Mutating an antibody Fv against a Psychrosphaera HPt domain-containing protein

The target was an HPt domain-containing protein from Psychrosphaera: MKNTFCVDDLIMNFEGLPEVMLIDALESYCSEAQVYITELRSADLETSVRHAHSVKTMSKMVGARFMATICEEFEKTEGSGKVKKEHILAHWPEVKIEIETYVASLKY

The starting Fv, with heavy (HC) and light (LC) chains each numbered sequentially: VH: EVQLVESGGGLVQPGGSLRLSCAASGFTFSSYNMSWVRQAPGKGLEWVSVIASSGRTSYADSVKGRFTISRHNSKNTLYLQMNSLRAEDTAVYYCARLLFFSGVWGQGTTVTVSS VL: DIVMTQSPSFLSASVGDRVTITCRASQGISKALAWYQQKPGKAPKLLIYAASNLQSGVPSRFSGSGSGTEFTLTISSLQPEDFATYYCQQFYSGPPLTFGQGTKLEIK

Structure prediction before any mutation:
Amino acid sequence: MKNTFCVDDLIMNFEGLPEVMLIDALESYCSEAQVYITELRSADLETSVRHAHSVKTMSKMVGARFMATICEEFEKTEGSGKVKKEHILAHWPEVKIEIETYVASLKY
Amino acid sequence: EVQLVESGGGLVQPGGSLRLSCAASGFTFSSYNMSWVRQAPGKGLEWVSVIASSGRTSYADSVKGRFTISRHNSKNTLYLQMNSLRAEDTAVYYCARLLFFSGVWGQGTTVTVSS
Amino acid sequence: DIVMTQSPSFLSASVGDRVTITCRASQGISKALAWYQQKPGKAPKLLIYAASNLQSGVPSRFSGSGSGTEFTLTISSLQPEDFATYYCQQFYSGPPLTFGQGTKLEIK
């Protein structure tokens, strides 16, 4: 399992947060990470590393473990390792869909 | 780039009305809750109103019954209709998209309520 | 409504000083707290989200800590451009997503 979205991490990191605010946090993640992901496609290396750092940090908070892991590896190696920005770009739709599905389940 | 640009501020007499607009760009406007926040001269930030992506609204007690927040999603525009204005409504009014992981504010528009 | 109380309301300090601003919530808010900087005549700028995470482009001399009811913003070595008013804002329960009353930081 890719650990695309770990609800246990989300609940631990946001312990005590009312469900309405948890939904807001998850929707905020999807929108803000999407901005970084969109910019990542054409960003130079320095900007790509900063964007990976931002996506990593948000991903850890919401429980997107695999996204956090690949962003962290890309950041640490500055793209010279096994993880390239294309791996981040390719994984993002899976993360987004899974989180949006979870949010929908909380609303209905 | 996410941008919010307010307009419609001005000088108005007590009891008058004014409509503020906020033009949004650089994001899918219809997907987000949008807020008005104001700041009286020399004072702190005061939340005024929010409209959810669903269209649900909420207001600070100080403005309930006098102010109406609305949105026109196809025009990417947020509105604040202010009626029965009072001197204490004098402030810079900010349009804001206040999210858990980010906060985007316009430059503000000044409303002055004075005889 | 959750009341956010900042201290001090006013602070005078010299370039190079370490500055700490405190924000207290009237009830537990987990880590659902943001810090904003506002310079005269400008809109507020987000510095820190989720109590401790630096927004992109914010200098590393800024840091945040806390959870529950007690939060701090620290500037490790004050610079001339840090002259501003600082606000905390809770994201735990709303509306309203309430602000602290502000802390005005002046350079001595």
């Amino acid at each position: 399992m890719k650990n695309t979205f770990c609800v246990d991490d989300l609940i631990m990191n946001f312990e005590g947060l009312p469900e309405v605010m948890l939904i807001d946090a998850l929707e905020s993640y999807c929108s803000e990470a999407q901005v970084y992901i969109t910019e990542l496609r054409s960003a130079d290396l320095e900007t790509s590393v900063r964007h990976a750092h931002s996506v990593k940090t948000m991903s850890k908070m919401v429980g997107a473990r695999f996204m956090a892991t690949i962003c962290e590896e890309f950041e640490k190696t500055e793209g010279s390792g096994k993880v390239k920005k294309e791996h981040i770009l390719a994984h993002w739709p899976e993360v987004k869909i899974e989180i949006e599905t979870y949010v929908a389940s909380l609303k209905y | 780039e996410v941008q919010l640009v307010e307009s419609g501020g001005g000088l108005v007499q007590p009891g008058g009305s004014l409509r503020l607009s906020c033009a949004a760009s650089g994001f899918t406007f219809s997907s987000y809750n949008m807020s008005w926040v104001r700041q009286a001269p020399g004072k702190g930030l005061e939340w005024v109103s929010v409209i959810a992506s669903s269209g649900r609204t909420s207001y600070a007690d100080s403005v309930k019954g006098r102010f109406t927040i609305s949105r026109h999603n196809s025009k990417n525009t947020l509105y604040l209709q202010m009626n029965s204005l009072r001197a204490e409504d004098t402030a810079v009014y900010y349009c804001a998209r206040l999210l858990f992981f980010s906060g985007v504010w316009g430059q503000g528009t000044t409303v002055t309520v004075s005889s | 409504d959750i009341v956010m109380t900042q201290s001090p309301s006013f602070l005078s300090a010299s370039v190079g000083d370490r500055v700490t601003i405190t924000c207290r919530a009237s009830q537990g808010i987990s880590k659902a707290l943001a810090w904003y900087q506002q310079k005269p005549g400008k809109a507020p700028k987000l510095l820190i989200y989720a109590a401790s995470n630096l927004q992109s482009g914010v200098p590393s001399r800024f840091s945040g800590s806390g959870s529950g009811t007690e939060f701090t913003l620290t500037i490790s070595s004050l610079q001339p451009e840090d002259f501003a008013t600082y606000y905390c804002q809770q994201f735990y329960s709303g509306p309203p997503l309430t602000f602290g009353q502000g802390t005005k930081l002046e350079i001595k």

All structures were computed, and every binding outcome was predicted from a modeled interface rather than measured.

Variant 1. HC phenylalanine 101 was changed to leucine, and LC asparagine 53 to tryptophan. The phenylalanine had lain against target Ala25, Ser28, Tyr29, Met58, Met61 and Val62, and the asparagine against target Thr57. Computed binding went down, so the starting design remained the current lead. No reliable binding arrangement emerged. Leucine may have underfilled the largely hydrophobic pocket, or tryptophan may have crowded its neighbors.

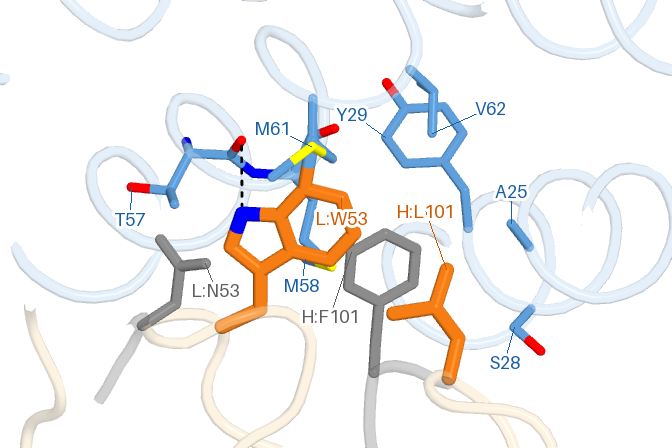
HC phenylalanine 101 to leucine and LC asparagine 53 to tryptophan, with old side chains gray, new ones orange, and target residues including Tyr29, Thr57 and Met61 blue. Only one of the repeated predictions is pictured each time, with dashes for its possible hydrogen bonds; the text counts only contacts that most of the models share.

Variant 2. HC phenylalanine 100 and LC phenylalanine 91 were both mutated to valine. The first had rested on target Phe14 and Ala25, while the second had only grazed target Leu17 and Met21. The pair was computed to be unfavorable and was dropped. Its placement was uncertain, but short, branched valines plausibly could not reach the nonpolar surfaces that the rings had met.

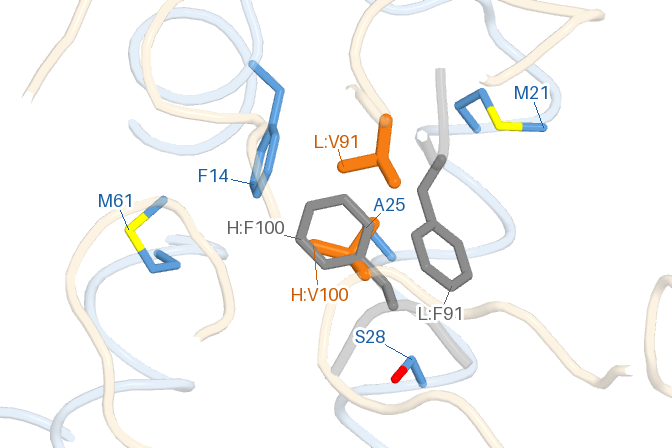
HC phenylalanine 100 and LC phenylalanine 91 to valine, with target Phe14, Met21 and Ala25.

Variant 3. HC serine 31 was changed to asparagine, and LC serine 30 to glycine. Only the LC serine had made a steady contact, a hydrogen bond to the backbone of target Glu15. Computed binding went up, and this variant became the current lead. Neither new residue consistently touched the target, so the contacts did not explain the gain.

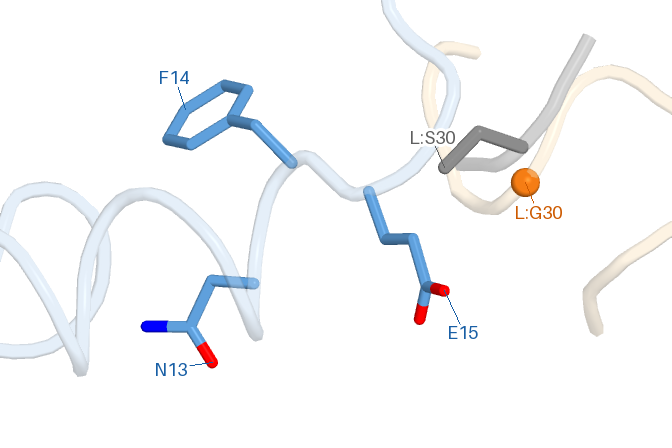
LC serine 30 to glycine, with target Asn13, Phe14 and Glu15.

Variant 4. HC serine 53, which had no lasting contact, was mutated to lysine, and HC phenylalanine 101, in the pocket around target Tyr29 and Met61, to tryptophan. The mutations were predicted to stabilize the complex greatly, and both were kept. HC Lys53 formed a salt bridge with target Glu27. HC Trp101 retained the pocket contacts, reached target Phe14 and Ala25, and hydrogen-bonded to target Ser28 and the Ala25 backbone. Further hydrogen bonds linked LC Tyr49 to target Thr57 and the Met58 backbone, and the LC Leu54 backbone to target His53. Both the charge pairing and the larger ring, with its NH donor, could have helped.

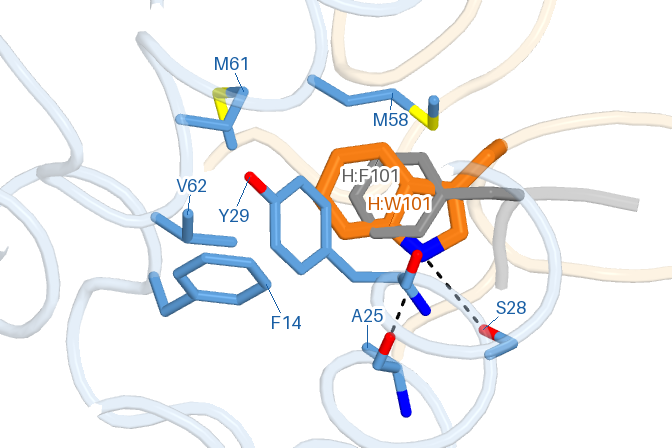
HC phenylalanine 101 to tryptophan, with target Phe14, Ala25, Ser28, Tyr29 and Met61.

Variant 5. HC serine 102 was changed to arginine, and LC glycine 94 to aspartate. The serine had hydrogen-bonded to target Glu32, and the glycine had brushed target Met21. By the score, the variant was far inferior to the current lead, and it could not be placed reliably. Arginine may have been too long for the site despite its complementary charge, or aspartate poorly suited to a nonpolar neighbor.

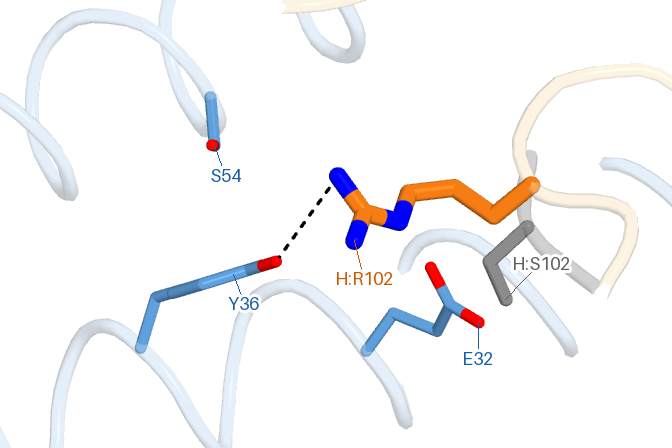
HC serine 102 to arginine, with target Glu32, Tyr36 and Ser54.

Variant 6. HC phenylalanine 100 was mutated to leucine, and LC tyrosine 92 to phenylalanine. The HC ring had touched target Phe14, Ala25 and Met61, and the LC ring target Leu17 and Pro18. Computed binding fell sharply, and neither mutation was kept. Without a dependable model, the loss of an aromatic ring on HC and of a hydroxyl on LC both remained possible causes.

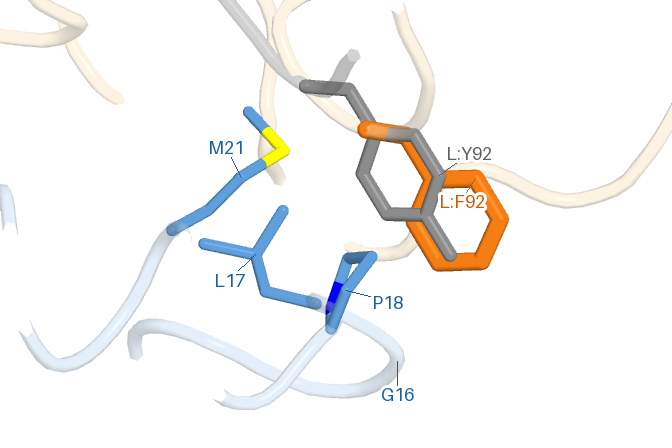
LC tyrosine 92 to phenylalanine, with target Gly16, Leu17, Pro18 and Met21.

Variant 7. HC leucine 99, which had sat against target Ser28 and Glu32, was changed to phenylalanine. LC tyrosine 49, a framework residue hydrogen-bonded to target Thr57 and the Met58 backbone, was changed to histidine. The combination was computed to be highly unfavorable and was discarded. LC His49 still touched Thr57 but made neither bond, probably because it was shorter. HC Phe99 met target Asp24, Ala25 and Ser28, while HC Trp101 lost its contact with target Phe14 and its bond to Ala25, suggesting that the added bulk disturbed the loop.

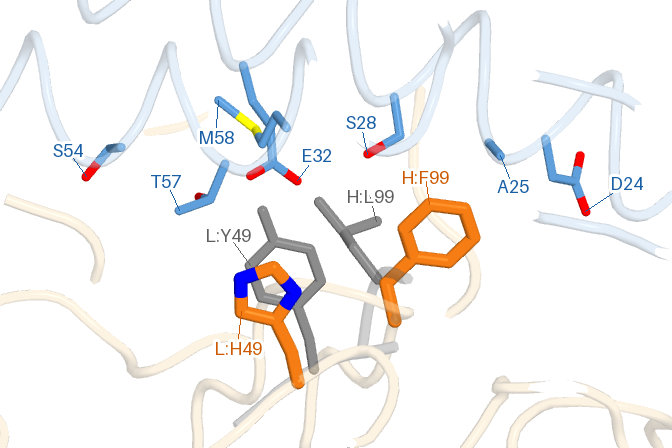
HC leucine 99 to phenylalanine and LC tyrosine 49 to histidine, with target Asp24, Ser28, Glu32, Thr57 and Met58.

Variant 8. HC leucine 99 was mutated to glycine, and HC tryptophan 101 to glutamine. The leucine had contacted target Ser28 and Glu32, and the tryptophan had filled the hydrophobic pocket. These changes were predicted to destabilize the complex severely, so the current lead stood. No trustworthy structure resulted. Glutamine could hardly replace a broad aromatic surface, and glycine may also have loosened the loop.

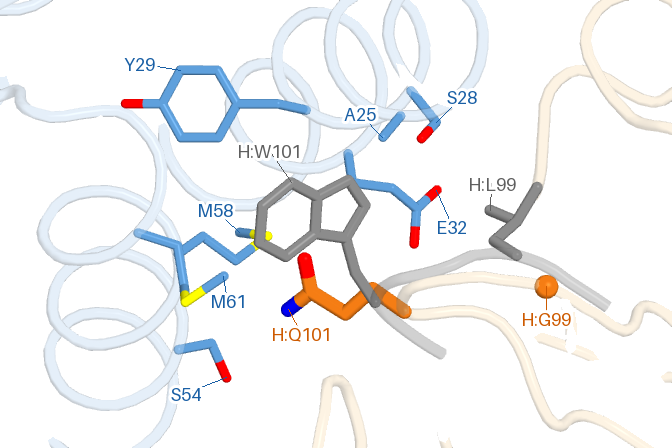
HC tryptophan 101 to glutamine and leucine 99 to glycine, overlaid on the earlier design's pose, with target Ser28, Tyr29, Glu32 and Met61.

Variant 9. LC alanine 32 was changed to valine, and LC leucine 54 to glutamine. The alanine had just reached target Leu17, and the leucine's backbone had hydrogen-bonded to target His53. Computed binding went down steeply, and the variant was set aside. LC Val32 rested against Leu17 and LC Gln54 kept the backbone bond, leaving the loss unexplained by the contacts.

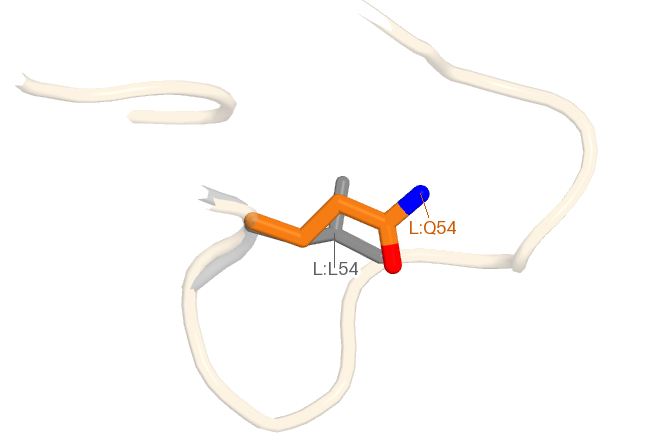
LC leucine 54 to glutamine, with no target residue near enough to be drawn.

Variant 10. LC asparagine 53, in light contact with target Thr57 and Met61, was mutated to glycine. This single change was far inferior by the score and was not retained. The glycine only skimmed Met61, and several HC contacts shifted: HC Tyr32 traded a hydrogen bond to target Ser31 for contact with Glu32, HC Leu99 moved from target Ser28 to Met21, and HC Phe100 from target Met61 to Leu17. The asparagine may therefore have helped position the wider interface.

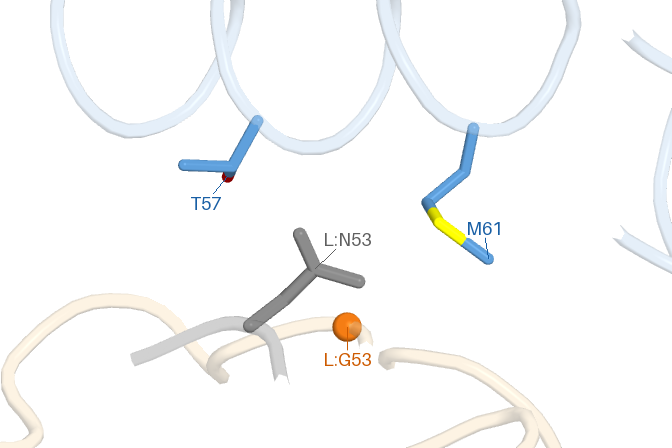
LC asparagine 53 to glycine, with target Thr57 and Met61.

Variant 11. HC phenylalanine 100, which had touched target Phe14, Ala25 and Met61, was changed to leucine, this time alone. The mutation was computed to be strongly unfavorable and was dropped. Although its contacts could not be established, it was sufficient for a large predicted loss without the LC mutation of variant 6. Since leucine is also hydrophobic, the site probably depended on the ring's size and flat shape.

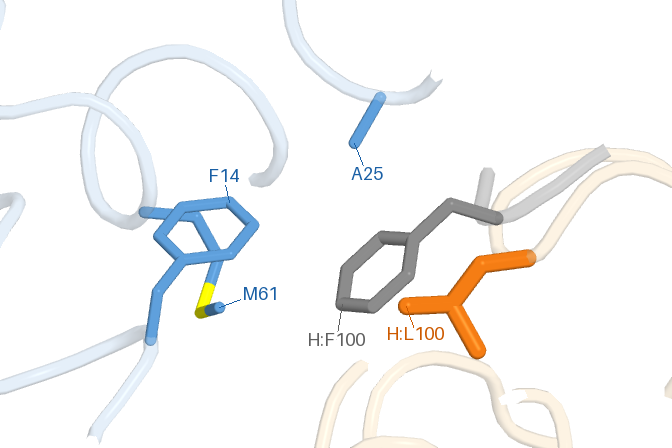
HC phenylalanine 100 to leucine, overlaid on the earlier design's pose, with target Phe14, Ala25 and Met61.

Variant 12. HC leucine 99, lying against target Ser28 and Glu32, was mutated to threonine. Computed binding rose, making this the current lead. HC Thr99 kept both contacts and added a hydrogen bond to Glu32. HC Tyr32 and Trp101 also settled against that glutamate, though Tyr32 lost its bond to target Ser31. A small hydroxyl-bearing side chain likely suited this polar stretch of helix better than a purely hydrocarbon one.

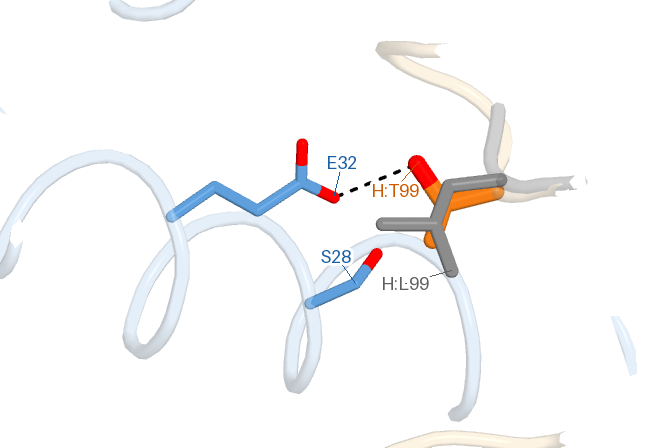
HC leucine 99 to threonine, with target Ser28 and Glu32.

Variant 13. HC tyrosine 32 was changed to asparagine, and HC tryptophan 101 to valine. The tyrosine had leaned on target Ser31 and Glu32, while the tryptophan had spanned the pocket, touching target Phe14, Tyr29 and Val62 among others. The pair was predicted to destabilize the complex markedly and was discarded. Its geometry was uncertain, but valine probably left much of the pocket empty, and shrinking the tyrosine may have added to the loss.

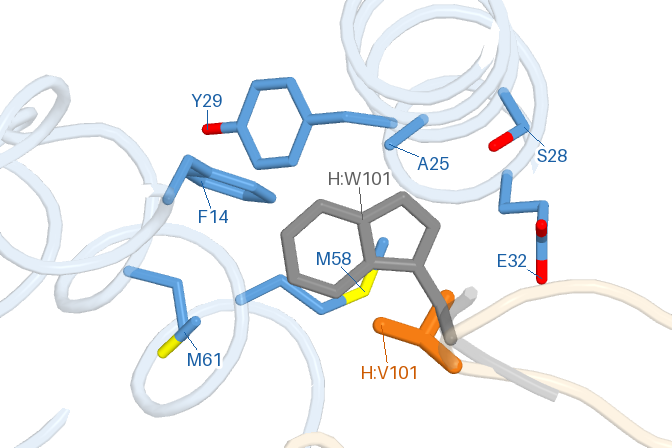
HC tryptophan 101 to valine, overlaid on the earlier design's pose, with target Phe14, Tyr29, Met58 and Met61.

Variant 14. HC asparagine 33, which had grazed target Asp24, was mutated to histidine, and the pocket-filling HC tryptophan 101 to lysine. Computed binding dropped far below that of the current lead, and no convincing arrangement was found. Burying a charge among target Met58, Met61 and Val62 would probably be costly, although the histidine's effect was not separated.

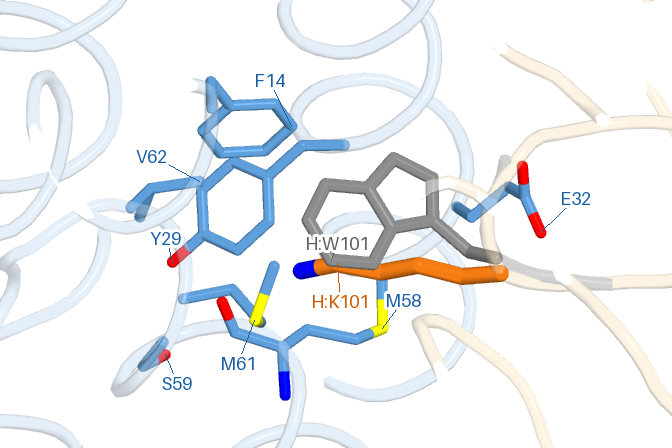
HC tryptophan 101 to lysine, overlaid on the earlier design's pose, with target Tyr29, Met58, Met61 and Val62.

Variant 15. HC threonine 99 was changed to aspartate, and LC leucine 54 to tyrosine. The threonine had hydrogen-bonded to target Glu32, and the leucine's backbone to target His53. The variant was much inferior by the score and was not kept. LC Tyr54 preserved the backbone bond and also lay against His53. HC Asp99, however, put a negative charge beside Glu32, which lost its contact with HC Trp101 and its bond to HC Ser102 while gaining a bond to HC Tyr32. Charge repulsion seemed the likeliest cause.

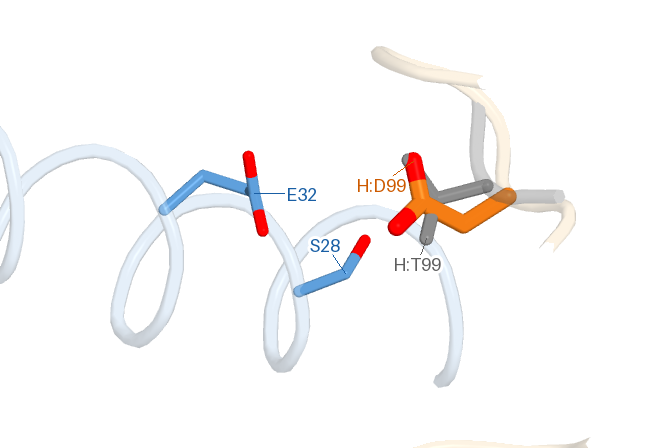
HC threonine 99 to aspartate, with target Ser28 and Glu32.

Variant 16. LC alanine 50 was mutated to glycine, and LC glycine 94 to proline. The alanine had rested on target Met61, and the glycine had scarcely reached target Met21. The pair was computed to be favorable, and both were kept. LC Gly50 made no steady contact, but LC Asn53 now lay against Met61, and LC Pro94 against Met21. Proline may have added nonpolar contact and stiffened its loop, though neither mutation was tested alone.

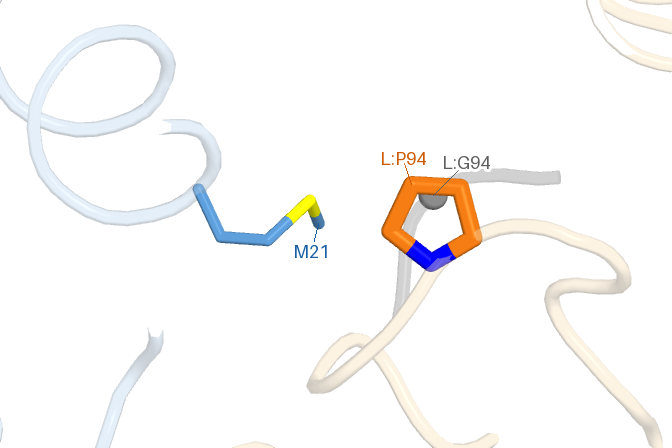
LC glycine 94 to proline, with target Met21.

Variant 16 was the best design overall, with computed binding far above the start. It carried HC Asn31, Lys53, Thr99 and Trp101, and LC Gly30, Gly50 and Pro94, and its interface was predicted with confidence.

Its sequence was: VH: EVQLVESGGGLVQPGGSLRLSCAASGFTFSNYNMSWVRQAPGKGLEWVSVIAKSGRTSYADSVKGRFTISRHNSKNTLYLQMNSLRAEDTAVYYCARLTFWSGVWGQGTTVTVSS VL: DIVMTQSPSFLSASVGDRVTITCRASQGIGKALAWYQQKPGKAPKLLIYGASNLQSGVPSRFSGSGSGTEFTLTISSLQPEDFATYYCQQFYSPPPLTFGQGTKLEIK

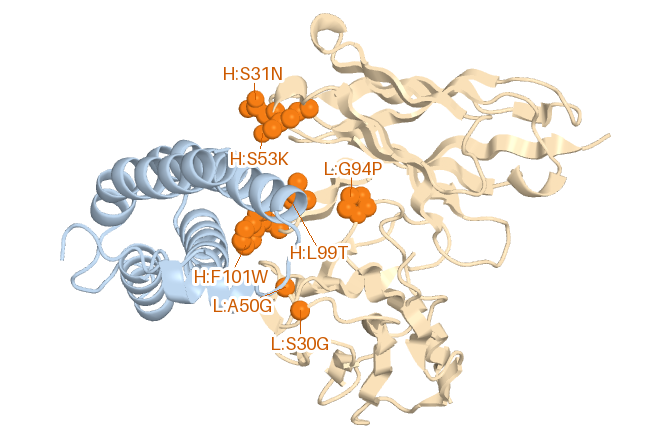
The final complex, with the target pale blue, the binder pale orange, and side chains that differ from the start as orange spheres.

Against this target, the predictions favored an aromatic core in the third HC binding loop: phenylalanine at HC 100 against target Phe14, Ala25 and Met61, and tryptophan at HC 101, filling the adjoining pocket while hydrogen-bonding to Ser28 and the Ala25 backbone. Around that core, they favored partners for the target's acidic residues, with small hydroxyl side chains at HC 99 and 102 for Glu32, lysine at HC 53 for Glu27, and asparagine at HC 33 for Asp24. In the best model, LC Tyr49 bonded to target Thr57 and Met58, LC Asn53 touched target Met61, and the rings of LC Phe91, Tyr92 and Pro94 covered the nonpolar patch of target Leu17, Pro18 and Met21.

The clearest changes to avoid, each computed alone, were leucine at HC 100 and glycine at LC 53. With less certainty, because the mutations came in pairs, the predictions also disfavored nonaromatic residues at HC 101, a bulky ring or negative charge at HC 99, arginine at HC 102, and histidine at LC 49.